The target was a HEAT repeat domain-containing protein.

Target sequence: MSLVELIAQADARGLAASGLACSDRCVPLVYEDDDLLRPLWAHLADGSDWSESLEKARAALTTVDPGEDEAALLVRRMLEEAPAERSGEALREWADACSLAALQVHRLLDPATEDTAPAADAAEDRDGGTEETSSPLVAAELRRQTVVLELVAEHGANGLRRALDVSIEGRRVLQAVVSRRARSQG

Starting nanobody, numbered sequentially like the target: QVQLQESGGGLVQAGGSLRLSCAASGSIDGILKSGWYRQAPGKQRELVAAIFPLGATKYANSVKGRFTISRDNAANTVYLQMNSLKPEDTAVYYCNVLILNDGGDLDDYWGQGTQVTVSS

All structures and effects here were computed by a predictive model, and none was measured.

## Round 1

Four binder swaps came together: Lys33 to His in CDR1, Leu54 to Asp and Lys58 to Ile in CDR2, and Leu100 to Trp in CDR3. Both lysines had touched target Glu32, Lys58 through a salt bridge. Leu54 had rested on target Leu109 and Val178, and Leu100 on Gln175 and Ala176.

When these went into the binder, predicted affinity fell sharply, so the starting design remained the template, the best so far. No reliable pose emerged. Losing the salt bridge or pushing a charge against hydrophobic residues could each have contributed.

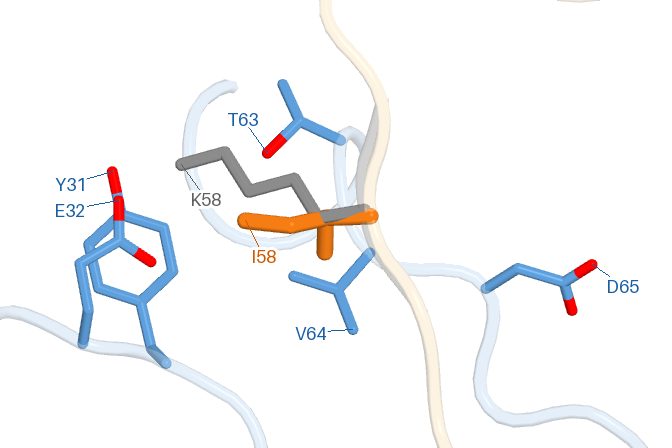
Lys58 to Ile, overlaid on the earlier pose near target Glu32, Thr63 and Val64, with the old side chain gray, the new one orange and the target blue. Only one of the repeated predictions is pictured each time, with dashes for its possible hydrogen bonds; the text counts only contacts that most of the models share.

## Round 2

Ile31 to Asp changed a CDR1 residue that had only grazed target Ser179.

The change seemed to hurt predicted binding and was dropped. Asp31 and the neighboring Gly30 both hydrogen-bonded to target Ser179, so the contacts did not explain the loss. The cost of stripping water from a carboxylate may have outweighed those bonds.

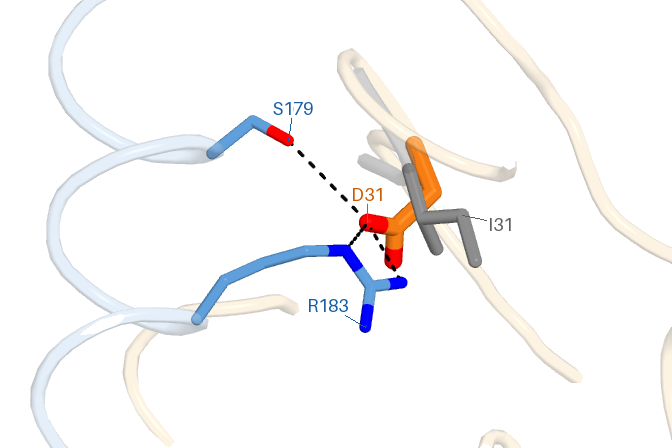
Ile31 to Asp beside target Ser179 and Arg183.

## Round 3

Lys58 to Glu reversed the charge of the CDR2 residue that had paired with target Glu32 and lain against Thr63 and Val64.

The prediction was strongly unfavorable, and the template stayed. The model could not place the binder with confidence, probably because an attraction to target Glu32 had become a repulsion.

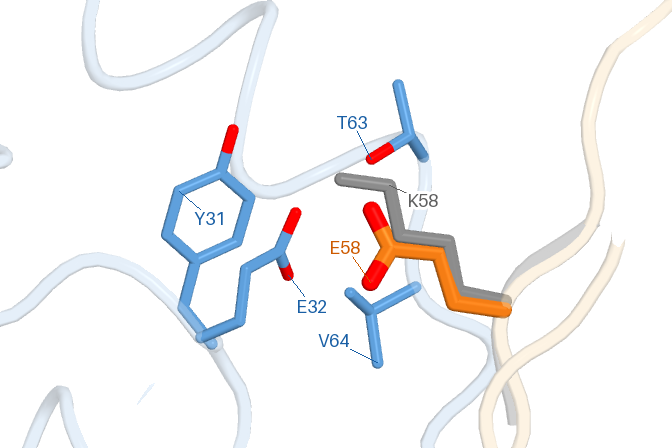
Lys58 to Glu, overlaid on the earlier pose near target Glu32, Thr63 and Val64.

## Round 4

The swaps were Ile31 to Val and Leu32 to Arg in CDR1, with Leu98 to Gly and Leu106 to Gly in CDR3. Ile31 had brushed target Ser179, and Leu98 target Glu32. Leu32 had leaned on target Gln175, and Leu106 on Asp34 and Arg172.

With these in the binder, predicted affinity roughly held, and none was kept. Arg32 formed a salt bridge with target Asp34, but Gly106 gave up the leucine's packing, and hydrogen bonds to target Arg172 and Arg183 disappeared. Gains and losses may have cancelled.

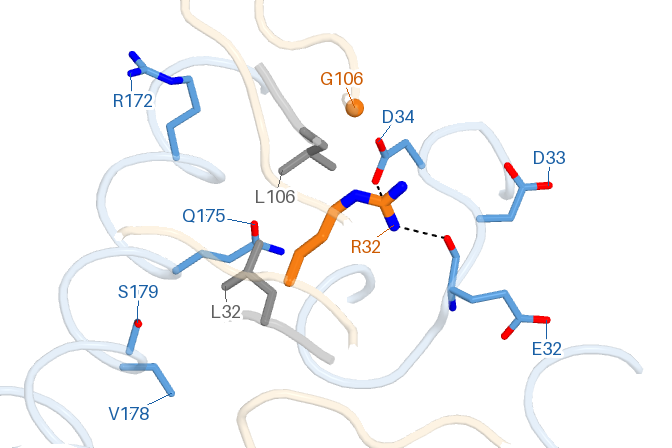
Leu32 to Arg and Leu106 to Gly near target Asp34, Arg172 and Gln175.

## Round 5

Leu32 to Ser shortened the CDR1 side chain on target Gln175. Gly104 to Tyr added a ring in CDR3, where the backbone had hydrogen-bonded to target Arg172.

The pair seemed to help predicted binding and became the template. Tyr104 lay against target Val173 and Ala176, while Ser32 made only light contact. Covering that nonpolar helix surface was a plausible benefit, though neither swap was tested alone.

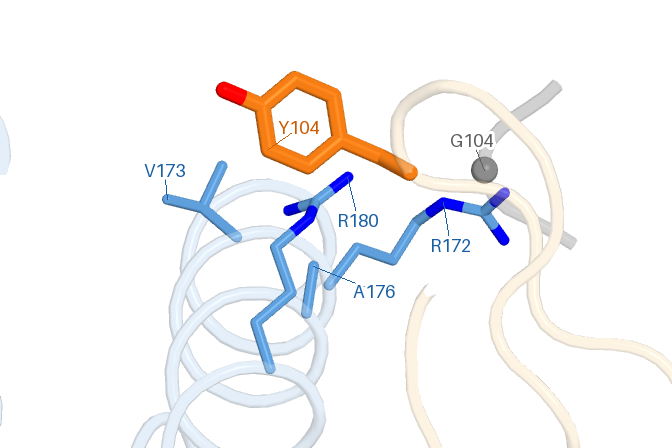
Gly104 to Tyr near target Arg172, Val173 and Ala176, with the old binder overlaid on the new pose.

## Round 6

This round combined Pro53 to Phe, Leu54 to His, Leu100 to Thr and Asp105 to Glu. In CDR2, Pro53 had touched target Val178, and Leu54 had nestled among Leu29, Asp69, Leu109 and Val178. In CDR3, Leu100 had met target Ala176, Ser179 and Arg180, and Asp105 had paired with Arg172.

The computed effect was highly unfavorable, and the set was discarded. With no dependable pose, the cause was uncertain, but a polar histidine may have suited the largely hydrophobic pocket poorly.

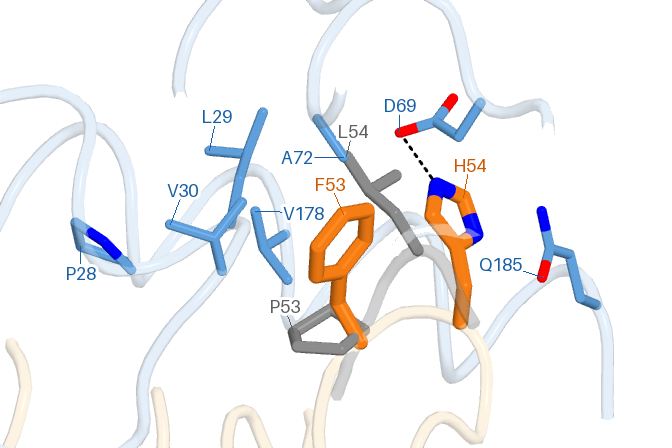
Leu54 to His and Pro53 to Phe near target Leu29, Asp69 and Val178.

## Round 7

The swaps were Asp29 to Asn and Ser34 to Thr in CDR1, Ala56 to Gly in CDR2, and Leu98 to Gly in CDR3. Asp29 had made a backbone hydrogen bond with target Arg183, and Ala56 had rested on target Pro66. Leu98 had skimmed target Gln175, while Ser34 had no lasting contact.

Once these were in, predicted affinity rose, and all four entered the template. The new residues hardly touched the target. However, binder Leu54 gained a backbone-to-backbone hydrogen bond with target Leu29, and Ile31 a backbone bond to target Ser179. The loops may have settled better, but no single swap could be credited.

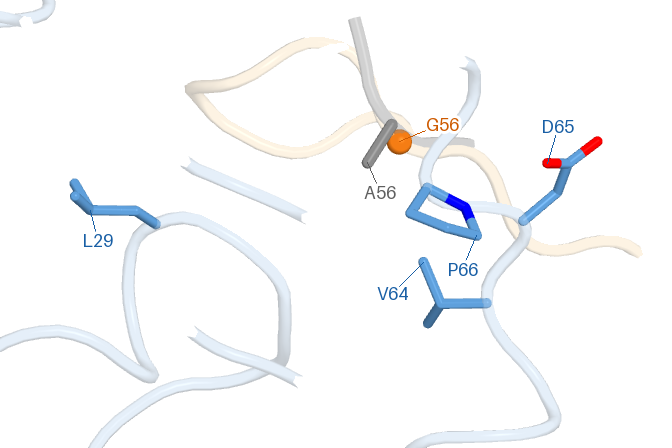
Ala56 to Gly beside target Val64, Asp65 and Pro66.

## Round 8

Asn29 to Tyr and Ile31 to Val changed CDR1, while Leu100 to Phe and Tyr104 to Asp changed CDR3. Asn29 had lightly touched target Ala176 and Ser179, and Ile31 had bonded to Ser179. Leu100 and Tyr104 had both covered target Ala176, with Leu100 also on Gln175.

The changes seemed to hurt predicted binding badly and were dropped. Phe100 reached toward target Pro28 and Asp34, and Asp104 paired with Arg171. Both had left target Ala176, and the Ser179 bond was gone, losses the new salt bridge apparently could not repay.

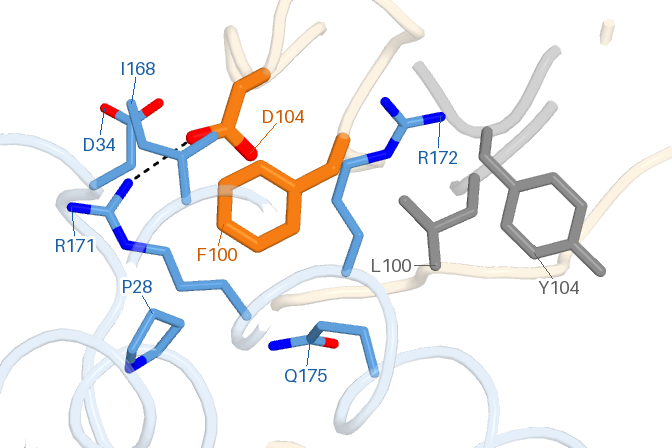
Leu100 to Phe and Tyr104 to Asp near target Asp34, Arg171 and Gln175, with the old binder overlaid on the new pose.

## Round 9

The binder took Asn29 to Leu, Ile31 to Thr, Pro53 to Lys and Leu100 to Tyr. Asn29 and Ile31 had sat by target Ser179, Pro53 on target Leu29, and Leu100 on Gln175 and Ala176.

The modelled result was very unfavorable, leaving the template unchanged. The pose shifted, Tyr100 moved to target Asp34, and binder Leu54 lost its backbone bond to target Leu29. Larger side chains at 53 and 100 may have displaced the loops.

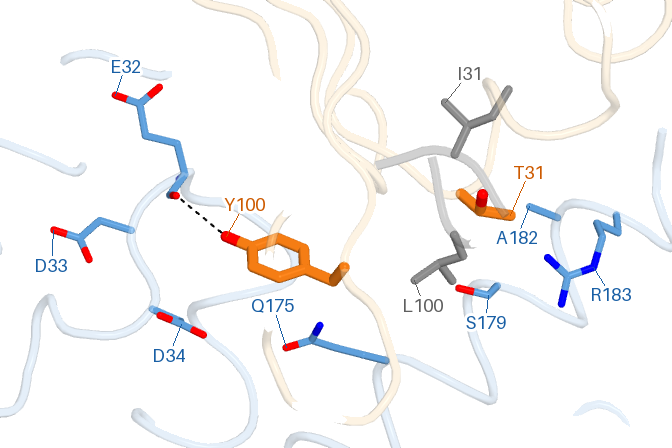
Leu100 to Tyr and Ile31 to Thr near target Asp34, Gln175 and Ser179, with the old binder overlaid on the new pose.

## Round 10

The swaps were Ile31 to Val, Thr57 to His, Leu100 to Met and Leu106 to Ile. Ile31 and CDR2's Thr57 had made backbone bonds to target Ser179 and Asp65, respectively. Leu100 had covered target Gln175 and Ala176, and Leu106 Asp33 and Arg172.

With these in place, predicted affinity dropped steeply, and none was retained. His57 kept its backbone bond, but Val31 did not. Met100 left target Ala176 and Ile106 left Arg172, suggesting that shape mattered even among similar hydrophobic residues.

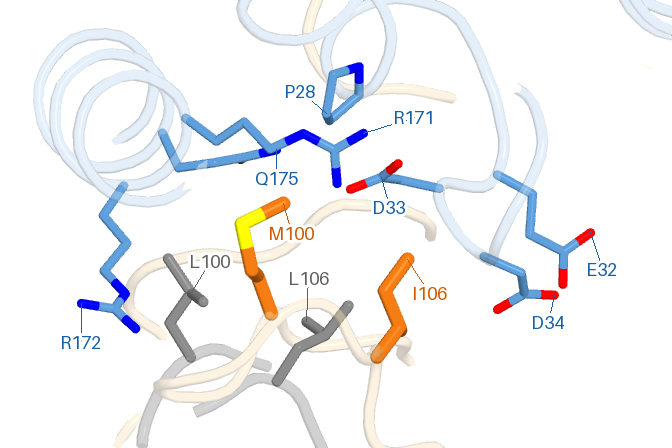
Leu100 to Met and Leu106 to Ile near target Asp33, Arg172 and Gln175, with the old binder overlaid on the new pose.

## Round 11

Phe52 to Leu and Thr57 to Val in CDR2 accompanied Leu100 to Phe and Tyr104 to Lys in CDR3. Phe52 had lain against target Val30, Tyr31, Glu32 and Val64, and Thr57 had bonded to Asp65. Both CDR3 residues had touched target Ala176.

The set seemed to do little to predicted binding and was not adopted. Leu52 and Val57 preserved their contacts. Phe100 stayed on target Ala176, unlike in round 8, so the ring's fit appeared to depend on its neighbors. Lys104 made little contact, perhaps offset by new hydrogen bonds from binder Ser32 and Lys33.

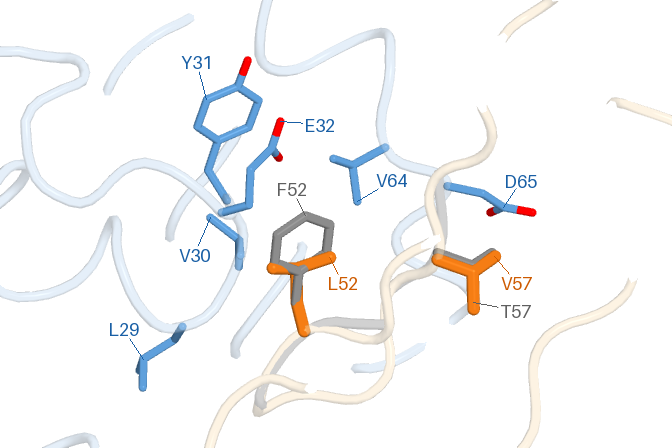
Phe52 to Leu and Thr57 to Val near target Val30, Tyr31, Val64 and Asp65.

## Round 12

This round made Ser32 to Pro, Phe52 to Trp, Leu54 to Met and Gly56 to Pro. Ser32 had grazed target Gln175, and Gly56 the target loop from Val64 to Pro66. Phe52 had covered target Val30 to Glu32 and Val64, while Leu54 had filled the pocket of Leu29, Ala71, Ala72, Leu109 and Val178.

The prediction was heavily unfavorable, so the template stood. The binder docked differently, with Met54 retaining only target Val178. A larger ring and two rigid prolines may have been incompatible with the earlier fit.

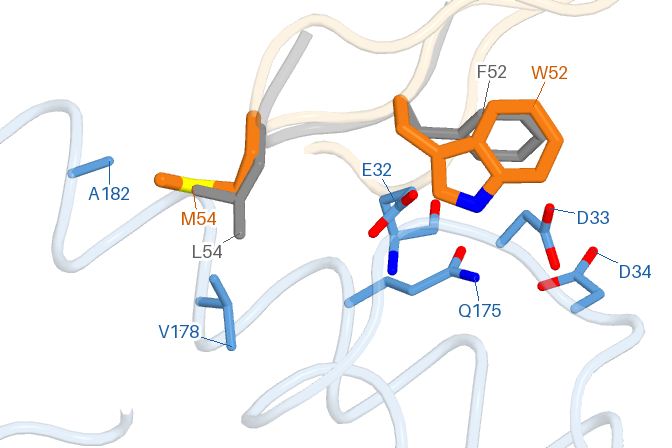
Leu54 to Met and Phe52 to Trp near target Glu32, Asp34 and Val178, with the old binder overlaid on the new pose.

## Round 13

The swaps were Asn29 to Val, Lys33 to Leu, Pro53 to Val and Leu54 to Tyr. Asn29 had brushed target Ala176 and Ser179, and Lys33 had met Glu32. Pro53 and Leu54 had both pressed on target Leu29, with Leu54 in its pocket.

When these went in, predicted affinity plunged, and they were set aside. No trustworthy pose was found. Tyrosine may have overfilled the pocket, and Leu33 offered no charge to complement target Glu32.

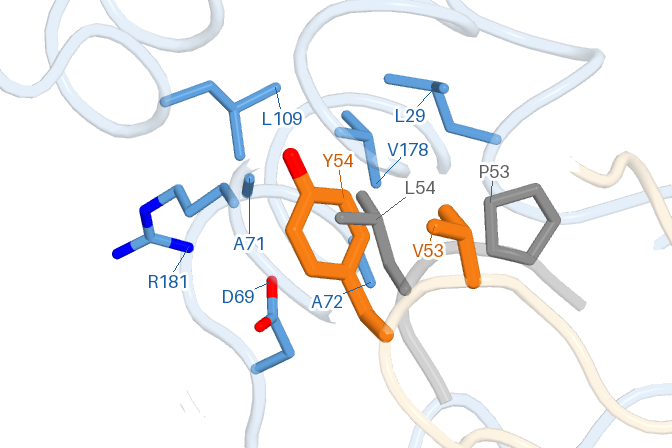
Leu54 to Tyr and Pro53 to Val, overlaid on the earlier pose near target Leu29, Leu109 and Val178.

## Round 14

Ser32 to Leu restored the starting residue beside target Gln175. Leu106 to Tyr enlarged the CDR3 side chain lying on target Asp33 and Arg172.

The pair seemed to hurt predicted binding considerably and was dropped. Leu32 packed against target Gln175 again, and Tyr106 kept Arg172 but lost Asp33. These modest differences did not explain so large a decline.

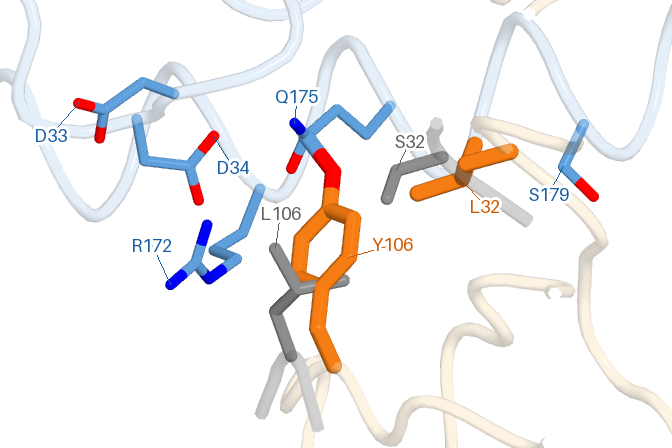
Leu106 to Tyr and Ser32 to Leu near target Asp33, Arg172 and Gln175.

## Round 15

Leu100 to Ile moved the branch point of the CDR3 side chain on target Gln175 and Ala176.

The computed effect was favorable, and this became the template. Ile100 touched the same two residues, while binder Asn29 gained a hydrogen bond to target Arg180, and Ser32 one to Gln175. Branching nearer the backbone may have helped seat CDR1 against the helix.

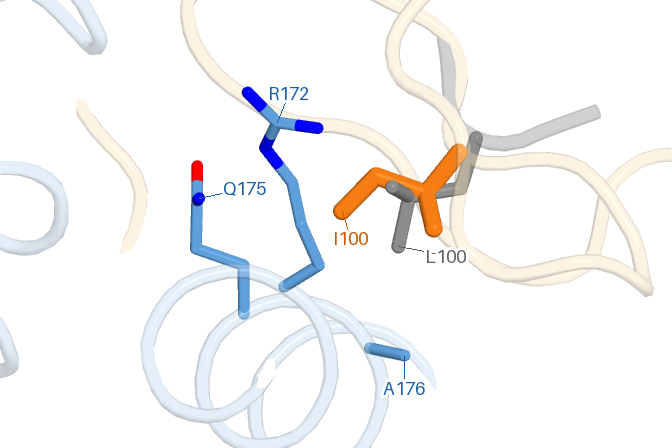
Leu100 to Ile beside target Gln175 and Ala176.

## Round 16

The swaps were Phe52 to Tyr, Gly56 to Ser, Ile100 to Gly and Asp105 to Asn. Phe52 had covered target Val30 to Glu32 and Val64, and Ile100 Gln175 and Ala176. Gly56 had skimmed target Val64 to Pro66, and Asp105 target Arg172.

With these in the binder, predicted affinity fell a long way, and the template stayed. Tyr52 added a hydrogen bond to target Glu32, but the pose shifted and binder residues 29, 31 and 32 lost theirs. Removing the side chain at 100 may have loosened the hold on the helix.

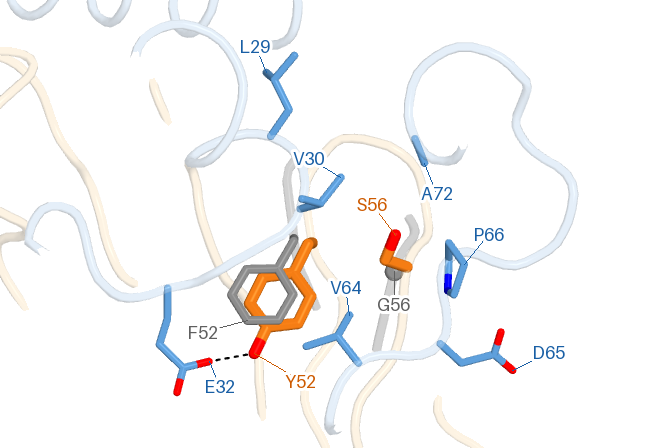
Phe52 to Tyr and Gly56 to Ser near target Val30, Glu32, Val64 and Pro66.

## Round 17

Phe52 to Leu, alone this time, replaced the CDR2 ring against target Val30, Tyr31, Glu32 and Val64.

The change seemed to hurt predicted binding and was not kept. Leu52 reached the same residues, but binder Lys33 lost its salt bridge to target Glu32, and CDR3 lost some packing. The ring probably filled the site better, a difference that other swaps may have masked in round 11.

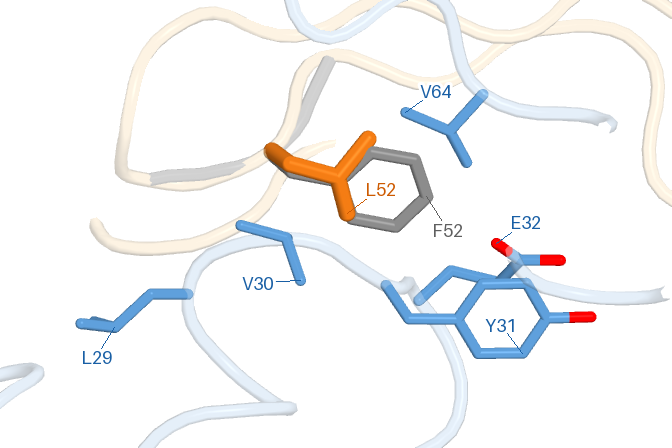
Phe52 to Leu near target Val30, Tyr31, Glu32 and Val64.

## The final design and what the predictions favored

The best design came from round 15 and also carried the swaps from rounds 5 and 7. It had a confidently modelled interface and was predicted to bind far better than the start.

Final sequence: QVQLQESGGGLVQAGGSLRLSCAASGSINGISKTGWYRQAPGKQRELVAAIFPLGGTKYANSVKGRFTISRDNAANTVYLQMNSLKPEDTAVYYCNVGIINDGYDLDDYWGQGTQVTVSS

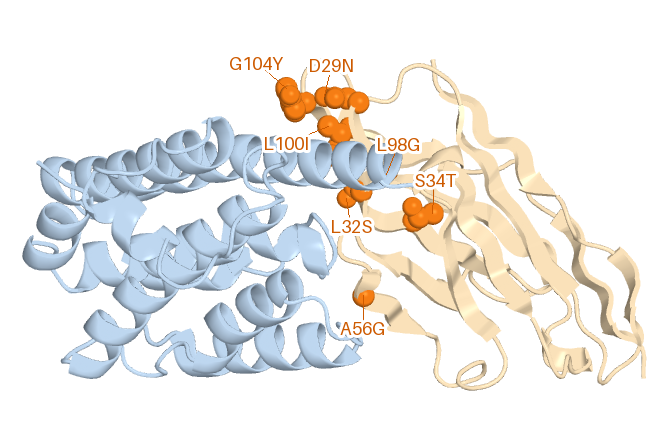
The final complex, with the target pale blue, the binder pale orange and side chains that differ from the start as orange spheres.

In CDR2, the predictions favored an aromatic Phe52 against target Val30 to Glu32 and Val64, and an aliphatic Leu54 in the pocket around target Leu29, Leu109 and Val178. Binder residues 54 and 57 added backbone bonds to target Leu29 and Asp65. Lysines at binder positions 33 and 58 suited the acidic surroundings of target Glu32.

Along the target helix from Arg172 to Arg183, the favored design placed a branched Ile100 and an aromatic Tyr104 over Ala176, with Leu106 on Arg172. Small polar residues at binder positions 29 and 32, and the backbone of Ile31, supplied hydrogen bonds.

The clearest swaps to avoid were an acid at binder position 31 or 58 and leucine at 52. Every design that replaced Leu54 was also predicted to bind far worse, though always alongside other swaps. Extra polar contacts did not pay off when the existing packing was lost.